The target is a bacterial cytotoxin.

Target sequence: MRVARDPQFIREFTALPKTMQERATQKLALFLENPRHPSLRVKKMEGRGNVWEARITRDYRFTFEIIGDLCKLRRIGTHDILKRP

Starting antibody Fv, with VH and VL each numbered sequentially: VH: QVQLLQSGAELVRPGSSVKISCKASGYTFKFYVSHWVKQRPGQGLEWIGQIYNFKGSTHYNGNFRDKATLTADKSSSTAYMHLSSLTSEDSAVYFCARSVLFLEEFDYWGQGTLVTVSA VL: DIQMTQSPASLSVSVGETVTITCRASENIYDQIIWYQQKQGKSPQLLVYAADSNKDGVPSRFSGSGSGTQYSLKINSLQSEDFGSYYCQHGELFTVTFGAGTKLEIK

A model of the two together, with the target as the first chain:
């Protein structure tokens, strides 16, 4: 699986506190190894085309899009990103 | 402050090997990726490969798969690159750099290590 | 592998001029492009990431732009400290490619 990153994901990741960047990195690394891991709670977003969400922590999420064999990371942040995933 | 401090210049003979170190300070080394980049005199930048310091997993530019071996020592916060079977084409400055695993940019670079392969 | 074609290879310009450096990717890279500056004898330094986001402390006279396969770095009102080499970089998670570089020289 190839992985790309939207500019918005990059900016949002960069803006996270360093401790949250570390936790997010561990969760994203788990996503690469096993995207179906139960703790990730991956689900497709209704009405948003090919956009999916996954859990980092209780309060933090990331969103992504699947384009063939490419996973494009879109947003990362609090659950508020789900308003405009 | 983030710093990457590389080992000193090497003058070596063809057929030998060298190991270059990159000592990190000012950040939690194991959560980052260490990259290595080659620059021949008057030439551009060429990516050699990367190591995820936490797991030790590596990815290489195919041109370097039989040339370079990357390792990382979490206890000393030091990344290493071993170059084998040296030829004159390996004479270059070698940089280490870091990134966050899921970010693209190399935000901090070492000062470079000059390797000179001479008969 | 994605190839990056950077142009021009060199420019001779005066202080105060505006410069544009371009990189063309062999396929859509989804704005995953980075620009570095390298002064002679020094390590590269990050200027722009995510196609158009300046690193903290980088002057606003540097701006990145583009999409798809075509990307540019623009330097407005060139200063004497801006001379050196510039590189674009594309990277996916496990693969990094540099453009060939652009040497920016005093006219």
């Amino acid at each position: 699986m190839r992985v790309a990153r939207d500019p918005q994901f990059i900016r949002e990741f960069t803006a996270l506190p360093k401790t949250m960047q570390e936790r997010a990195t561990q969760k994203l690394a788990l996503f690469l190894e096993n995207p179906r891991h139960p703790s990730l709670r991956v689900k497709k977003m209704e009405g948003r085309g090919n956009v999916w969400e996954a859990r980092i922590t209780r309060d933090y999420r990331f969103t992504f899009e699947i384009i063939g064999d490419l996973c494009k990371l879109r947003r990362i942040g609090t659950h508020d990103i789900l308003k405009r995933p | 402050q983030v710093q990457l401090l590389q080992s000193g210049a090497e003058l070596v003979r063809p057929g030998s090997s060298v190991k270059i170190s990159c000592k990190a300070s000012g950040y939690t080394f194991k959560f980052y990726v260490s990259h290595w980049v080659k620059q021949r005199p008057g030439q551009g930048l060429e990516w050699i490969g990367q190591i995820y310091n936490f797991k030790g997993s590596t990815h290489y530019n195919g041109n370097f798969r039989d040339k370079a071996t990357l390792t990382a020592d979490k206890s000393s916060s030091t990344a290493y690159m071993h170059l084998s079977s040296l030829t004159s084409e390996d004479s270059a400055v070698y940089f280490c750099a870091r990134s966050v695993l899921f970010l693209e940019e190399f935000d901090y670079w070492g000062q470079g290590t000059l390797v000179t392969v001479s008969a | 592998d994605i190839q990056m074609t950077q142009s021009p290879a060199s420019l001779s310009v005066s202080v105060g001029e505006t410069v544009t450096i371009t990189c063309r990717a062999s396929e859509n890279i989804y704005d995953q492009i980075i620009w570095y500056q390298q002064k002679q004898g020094k390590s590269p330094q990050l200027l722009v990431y995510a196609a158009d986001s300046n690193k903290d402390g980088v002057p606003s006279r540097f701006s990145g732009s583009g999409s798809g396969t075509q990307y540019s770095l623009k330097i407005n009102s060139l200063q004497s400290e801006d001379f050196g080499s510039y590189y674009c970089q594309h990277g996916e998670l496990f693969t990094v490619t540099f453009g060939a570089g652009t040497k920016l020289e005093i006219k």

All structures and binding outcomes here are computed predictions, not measurements.

## Mutant 1

How does VH Phe31Asp, in CDR-H1, compare with the starting design?

Result: It ranks lower. Phe31 rests against target Glu22 and Gln26. Aspartate gives up that packing and brings a negative charge close to Glu22, which probably repels it. The starting sequence remains the working design.

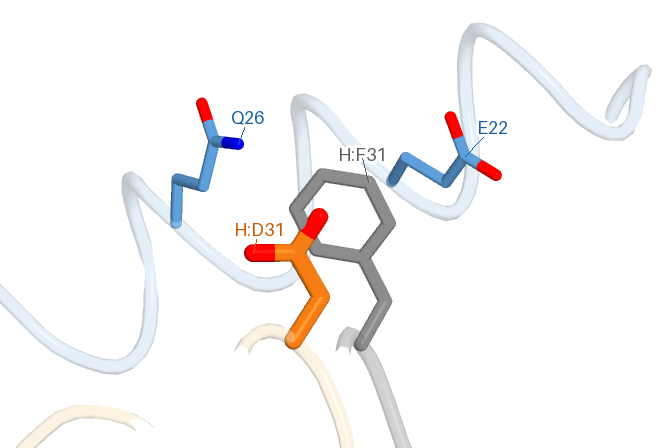
VH Phe31Asp beside target Glu22 and Gln26, with the old side chain gray, the new one orange and the target's residues blue. Here and below, any dashes link polar atoms that lie close in one sampled model; the description keeps to bonds found in a majority of the models.

## Mutant 2

What does VH Phe102Ala do in CDR-H3?

Result: The rank is essentially unchanged, and the mutation is not kept. Phenylalanine lies against target Leu28, Ala29 and Leu32, whereas alanine meets target Phe13. VL Gln32 also loses a hydrogen bond to target Arg5. The large ring appears dispensable despite its contacts.

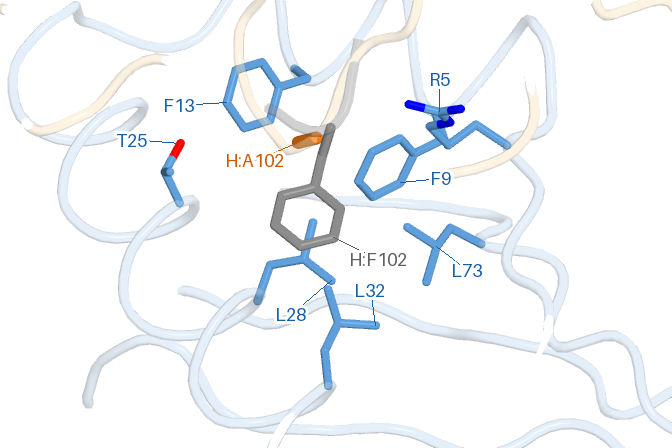
VH Phe102Ala among target residues including Phe13, Leu28 and Leu32.

## Mutant 3

What happens when VH Thr28Asn, VH Val100Pro and VL Ser53Ala are combined?

Result: The mutant ranks lower and is dropped. Either residue at VH 28 only grazes target Glu22, and proline keeps valine's contact with target Phe13. Alanine lacks the hydroxyl that bonds VL Ser53 to target Arg11. That loss, or proline's constraint on CDR-H3, could be responsible.

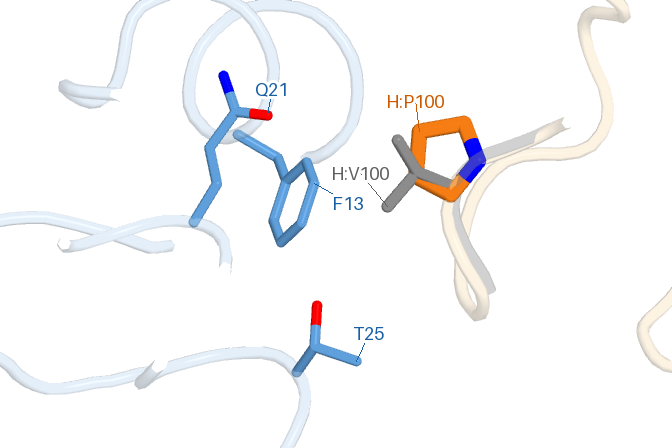
VH Val100Pro near target Phe13, Gln21 and Thr25.

## Mutant 4

How does VL Leu93Ala, in CDR-L3, fare?

Result: It ranks below the working design and is discarded. Leucine sits against target Val3 and Leu32, but alanine only brushes Val3. VL Phe94 picks up contact with Leu32, while VL Glu27 loses its salt bridge to target Arg2. This nonpolar patch seems to need more than a methyl group.

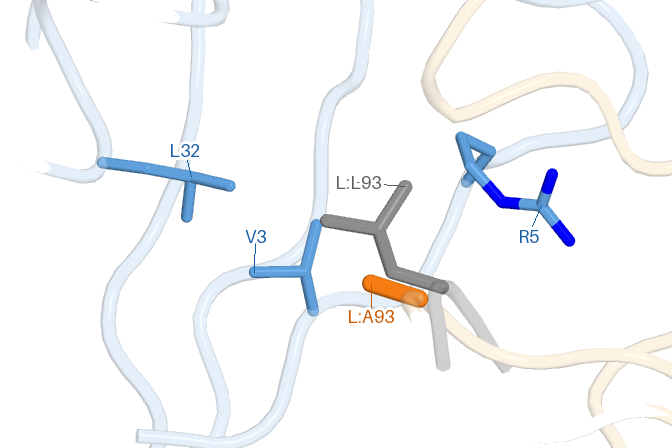
VL Leu93Ala with target Val3, Arg5 and Leu32.

## Mutant 5

Where does the combination of VH Tyr52Arg, VL Ser53Gly and VL Leu93Ile rank?

Result: Lower, so the working design stands. Isoleucine preserves the contacts with target Val3 and Leu32, and VH 52 remains at the fringe of the interface. Target Arg11 loses both its hydrogen bond from VL Ser53 and its salt bridge with VL Asp52. That is a plausible cost, though no single mutation can be blamed.

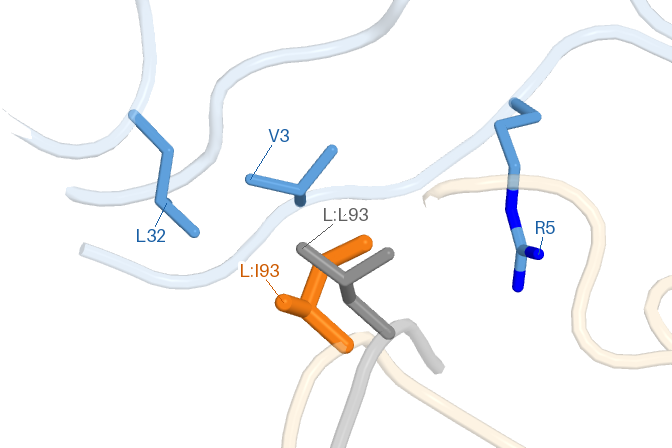
VL Leu93Ile beside target Val3, Arg5 and Leu32.

## Mutant 6

What follows from making Ser57Arg, Val100Met and Phe102Ala together in VH?

Result: This mutant ranks higher and becomes the working design. Arg57 in CDR-H2 comes just within reach of target Leu32 and Glu33, where serine makes no lasting contact. Met100 keeps valine's contact with target Phe13, which Ala102 now also meets. Elsewhere, VH Tyr32 gains a hydrogen bond to target Lys18. Since Phe102Ala is neutral alone, the gain probably involves one or both of the other mutations.

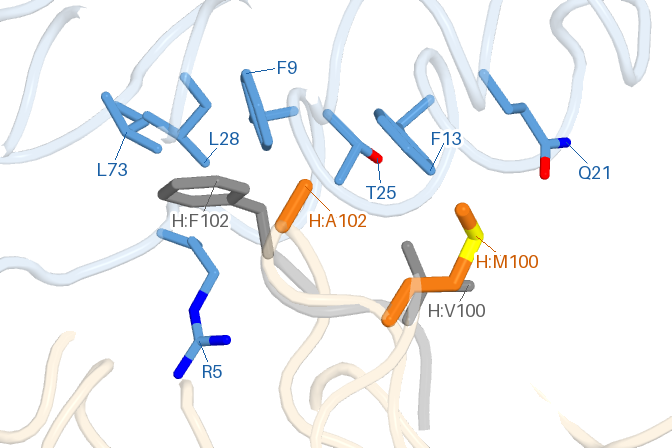
VH Phe102Ala and Val100Met among target residues including Phe13, Thr25 and Leu28.

## Mutant 7

What is the effect of VL Leu93Phe?

Result: The design ranks higher, and the mutation is carried forward. In the working design, leucine contacts target Val3, Arg5 and Leu32 and forms a backbone hydrogen bond with Val3. Phenylalanine retains all this and extends to target Ala4, Leu28 and Leu73. Its ring probably fills the nonpolar space between the target's strands and helix more completely, outweighing losses such as the bond from VH Tyr32 to target Lys18.

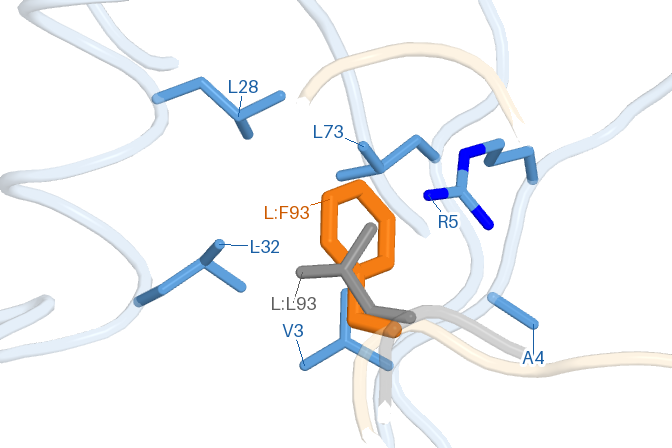
VL Leu93Phe surrounded by target Val3, Ala4, Arg5, Leu28, Leu32 and Leu73.

## Mutant 8

Does VH Tyr32Phe, in CDR-H1, change the ranking?

Result: The two designs rank about level, and tyrosine stays. Neither ring keeps steady contact with the target in this background, so removing the hydroxyl probably costs little.

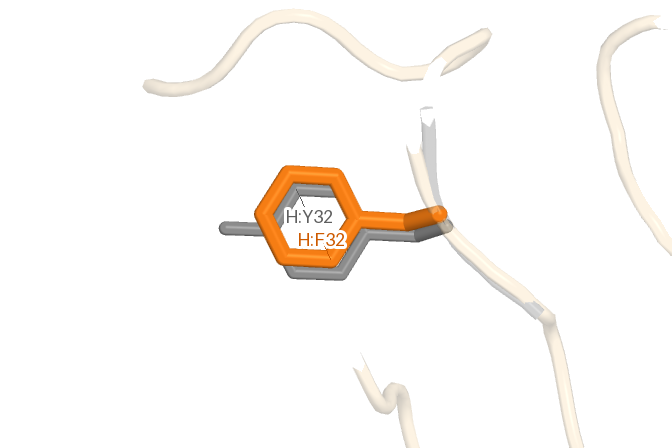
VH Tyr32Phe, with no target residue near enough to be drawn.

## Mutant 9

How do VH Tyr52Trp, VH Leu103Thr and the framework mutation VL Tyr49Asn perform together?

Result: They rank higher, giving a new working design. Tryptophan's broader ring extends tyrosine's contact with target Ala29 to Leu32 and Glu33. Nearby, VH Phe54 gains contact with Ala29, and VH Lys55 forms a salt bridge with Glu33. Thr103 still meets target Ile10 and Phe13 but lacks leucine's backbone hydrogen bond to target Arg5, and Asn49 gives up tyrosine's contact with Ile10. Fuller coverage of the helix by CDR-H2 may explain the gain, although no mutation is tested separately.

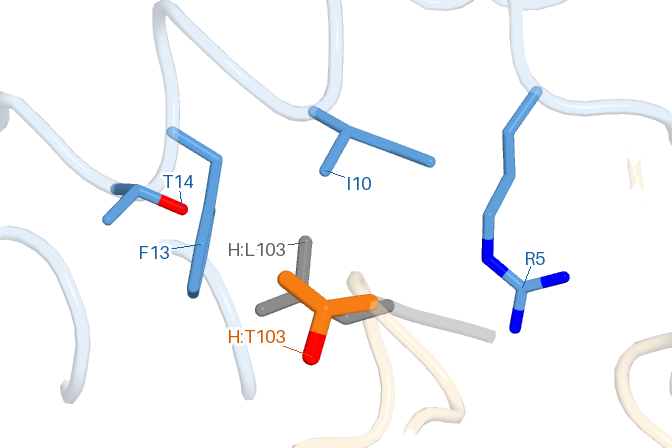
VH Leu103Thr near target Arg5, Ile10, Phe13 and Thr14.

## Mutant 10

What do VH Ala102Gln, VH Thr103Arg and VL Phe93His do as a set?

Result: The mutant ranks far lower and is set aside. Of phenylalanine's contacts, His93 retains only target Leu32. Arg103 keeps target Ile10 but loses Phe13, while Gln102 adds contact with target Phe9. Each mutation puts a more polar side chain against a largely nonpolar surface, a likely mismatch, though their individual shares are unknown.

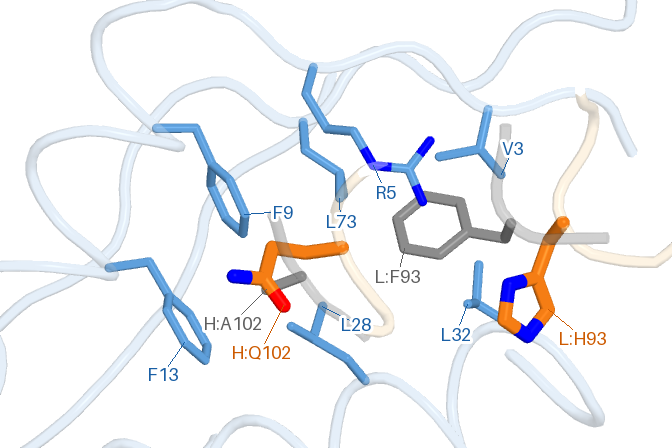
VH Ala102Gln and VL Phe93His among target residues including Phe9, Phe13, Leu28 and Leu32.

## Mutant 11

How does a mutant carrying VH Phe54Tyr, VH Glu104Gln and VL Glu27Trp compare?

Result: It ranks lower and is not adopted. Tyr54 trades contact with target Ala29 for packing and a hydrogen bond at target Gln26. Gln104 still lies against target Arg5 but cannot form glutamate's salt bridge. Trp27 likewise gives up the salt bridge to target Arg2, which it only skims. The lost charge pairs probably outweigh the new hydrogen bond.

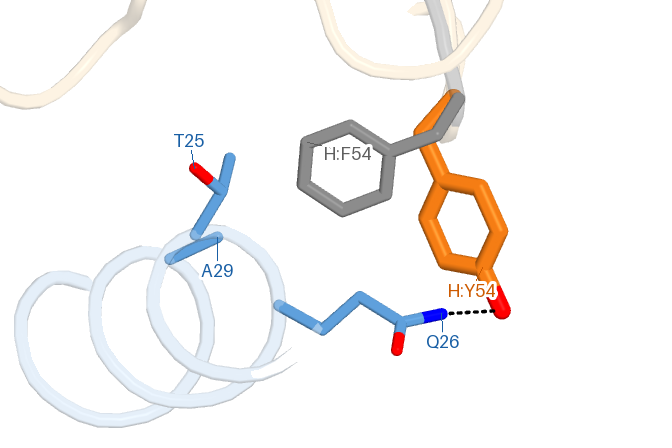
VH Phe54Tyr beside target Thr25, Gln26 and Ala29.

## Mutant 12

What comes of VH Leu101Ile, in CDR-H3?

Result: A lower rank, so leucine is retained. Leu101 nestles against target Leu28, Ala29 and Leu32, and its backbone hydrogen-bonds to target Arg5. Isoleucine meets only target Thr25 and Ala29 and loses that bond. VL Phe93 also parts from target Leu28 and Leu73. The two side chains are isomers, so shape seems to matter: branching next to the backbone may prevent the same fit.

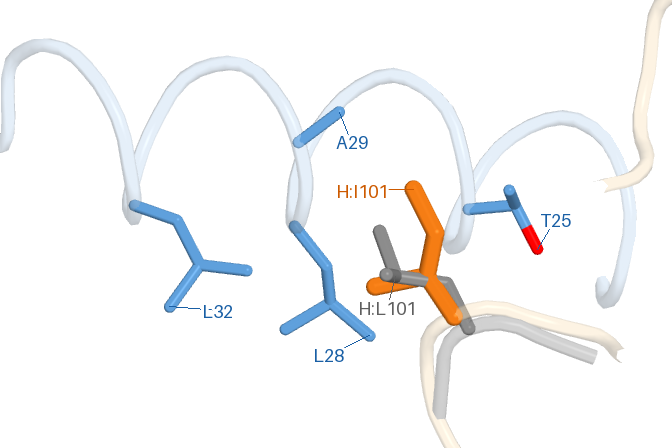
VH Leu101Ile with target Thr25, Leu28, Ala29 and Leu32.

## Mutant 13

How does the working design respond to VH Ala102Glu?

Result: The mutant ranks much lower, and alanine stays. Glutamate keeps alanine's contact with target Phe13 and backbone hydrogen bond to target Arg5. It also reaches target Phe9, Thr25 and Leu28, forming hydrogen bonds with Thr25. Contacts alone therefore do not explain the drop. A likely cause is the cost of burying a charge among nonpolar residues, where both alanine and phenylalanine are tolerated.

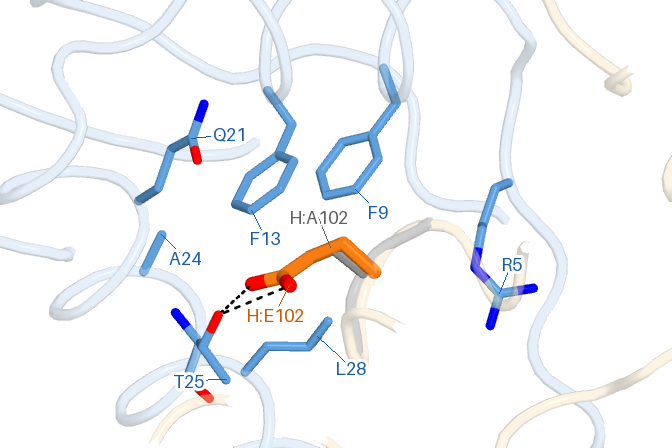
VH Ala102Glu among target residues including Phe9, Phe13, Thr25 and Leu28.

## Mutant 14

Where do VH Lys55Leu, VH Thr103Val and VL Glu92Tyr together place the design?

Result: It ranks lower, and none of them is kept. Leu55 loses lysine's salt bridge to target Glu33 and only brushes target Ala29. Val103 preserves threonine's contacts with target Ile10 and Phe13. Tyr92 spreads over target Arg2, Val3, Ala4 and Leu70 but forfeits glutamate's salt bridge to Arg2, and VL Asn28 and Tyr30 also let go of that arginine. The added packing apparently fails to make up for these losses.

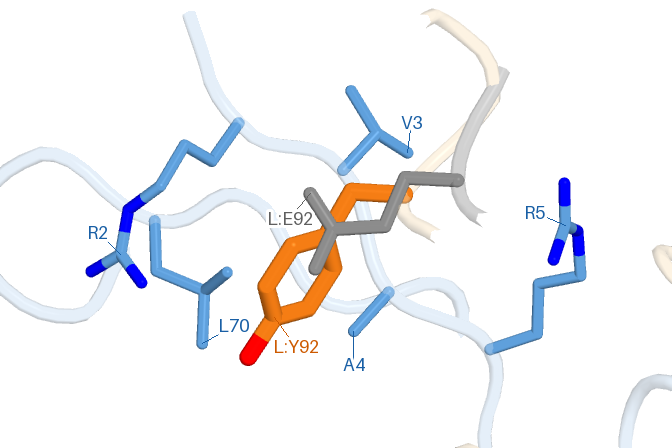
VL Glu92Tyr beside target Arg2, Val3, Ala4, Arg5 and Leu70.

## Mutant 15

What happens with VH Leu101Thr?

Result: It ranks far below the working design and is discarded. Threonine rests against target Thr25 and hydrogen-bonds to it, abandoning leucine's contacts with target Leu28, Ala29 and Leu32 and the backbone bond to target Arg5. VH Trp52 also shifts away from target Leu32 and Glu33. Threonine branches like isoleucine but is smaller and polar, which may explain its steeper fall.

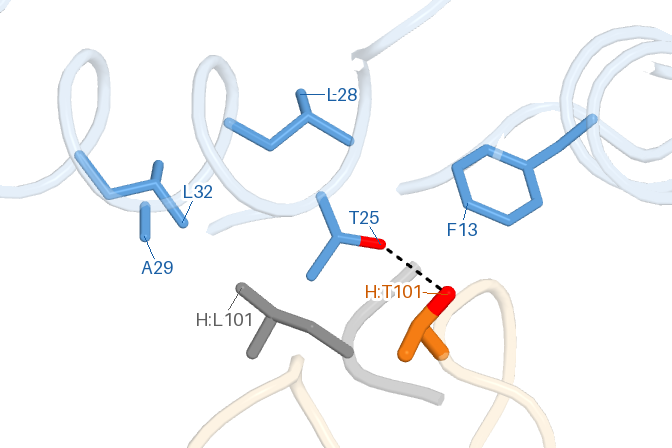
VH Leu101Thr near target Thr25, Leu28, Ala29 and Leu32.

## Mutant 16

What is the combined effect of VH Thr103Asp, VL Ala51Thr and VL Gly91Asp?

Result: The mutant ranks far lower, leaving the working design unchanged. Asp103 loses threonine's packing against target Ile10 and Phe13, and Thr51 loses alanine's contact with Ile10. Where glycine only grazes target Arg5, Asp91 forms a salt bridge and a backbone hydrogen bond, but VH Glu104 loses its own bridge to that arginine. The design seems merely to swap one charge pair for another while surrendering nonpolar contact.

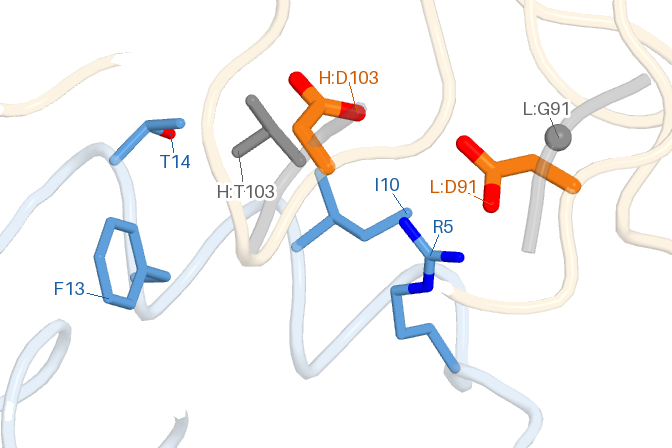
VH Thr103Asp and VL Gly91Asp near target Arg5, Ile10, Phe13 and Thr14.

## The final design

The best design overall is mutant 9, which ranks far higher than the start and has a confidently predicted interface. It carries VH Tyr52Trp, Ser57Arg, Val100Met, Phe102Ala and Leu103Thr, with VL Tyr49Asn and Leu93Phe.

Final sequence: VH: QVQLLQSGAELVRPGSSVKISCKASGYTFKFYVSHWVKQRPGQGLEWIGQIWNFKGRTHYNGNFRDKATLTADKSSSTAYMHLSSLTSEDSAVYFCARSMLATEEFDYWGQGTLVTVSA VL: DIQMTQSPASLSVSVGETVTITCRASENIYDQIIWYQQKQGKSPQLLVNAADSNKDGVPSRFSGSGSGTQYSLKINSLQSEDFGSYYCQHGEFFTVTFGAGTKLEIK

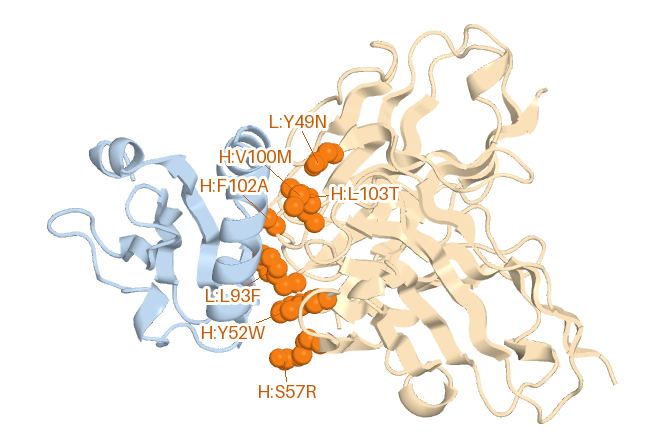
The whole final complex, with the target pale blue, the binder pale orange and side chains that differ from the start as orange spheres.

## What this target wants

The predictions favor well-fitted nonpolar side chains at the center. The clearest cases are phenylalanine at VL 93, reaching target Val3, Leu28, Leu32 and Leu73, and leucine at VH 101, against target Leu28, Ala29 and Leu32. VH 102 can be as small as alanine. VH Met100 and Thr103 cover target Phe13, with Thr103 also meeting Ile10, while aromatic VH Phe31, Trp52 and Phe54 line the helix from target Glu22 to Glu33.

Around this core, the favored designs pair opposite charges: VL Glu27 and Glu92 with target Arg2, VH Glu104 with target Arg5, and VH Lys55 and Arg57 with target Glu33. Support for these pairs, and for VH 52, 54, 100 and 103, is less direct because those positions change only in combinations.

The predictions disfavor an acid at VH 31 or 102, isoleucine or threonine at VH 101, and alanine at VL 93. Charged residues at VH 103 and mutations that break the outer salt bridges also appear only in lower-ranking mutants. Extra contacts do not ensure stronger predicted binding when a side chain's charge or shape is at odds with its surroundings.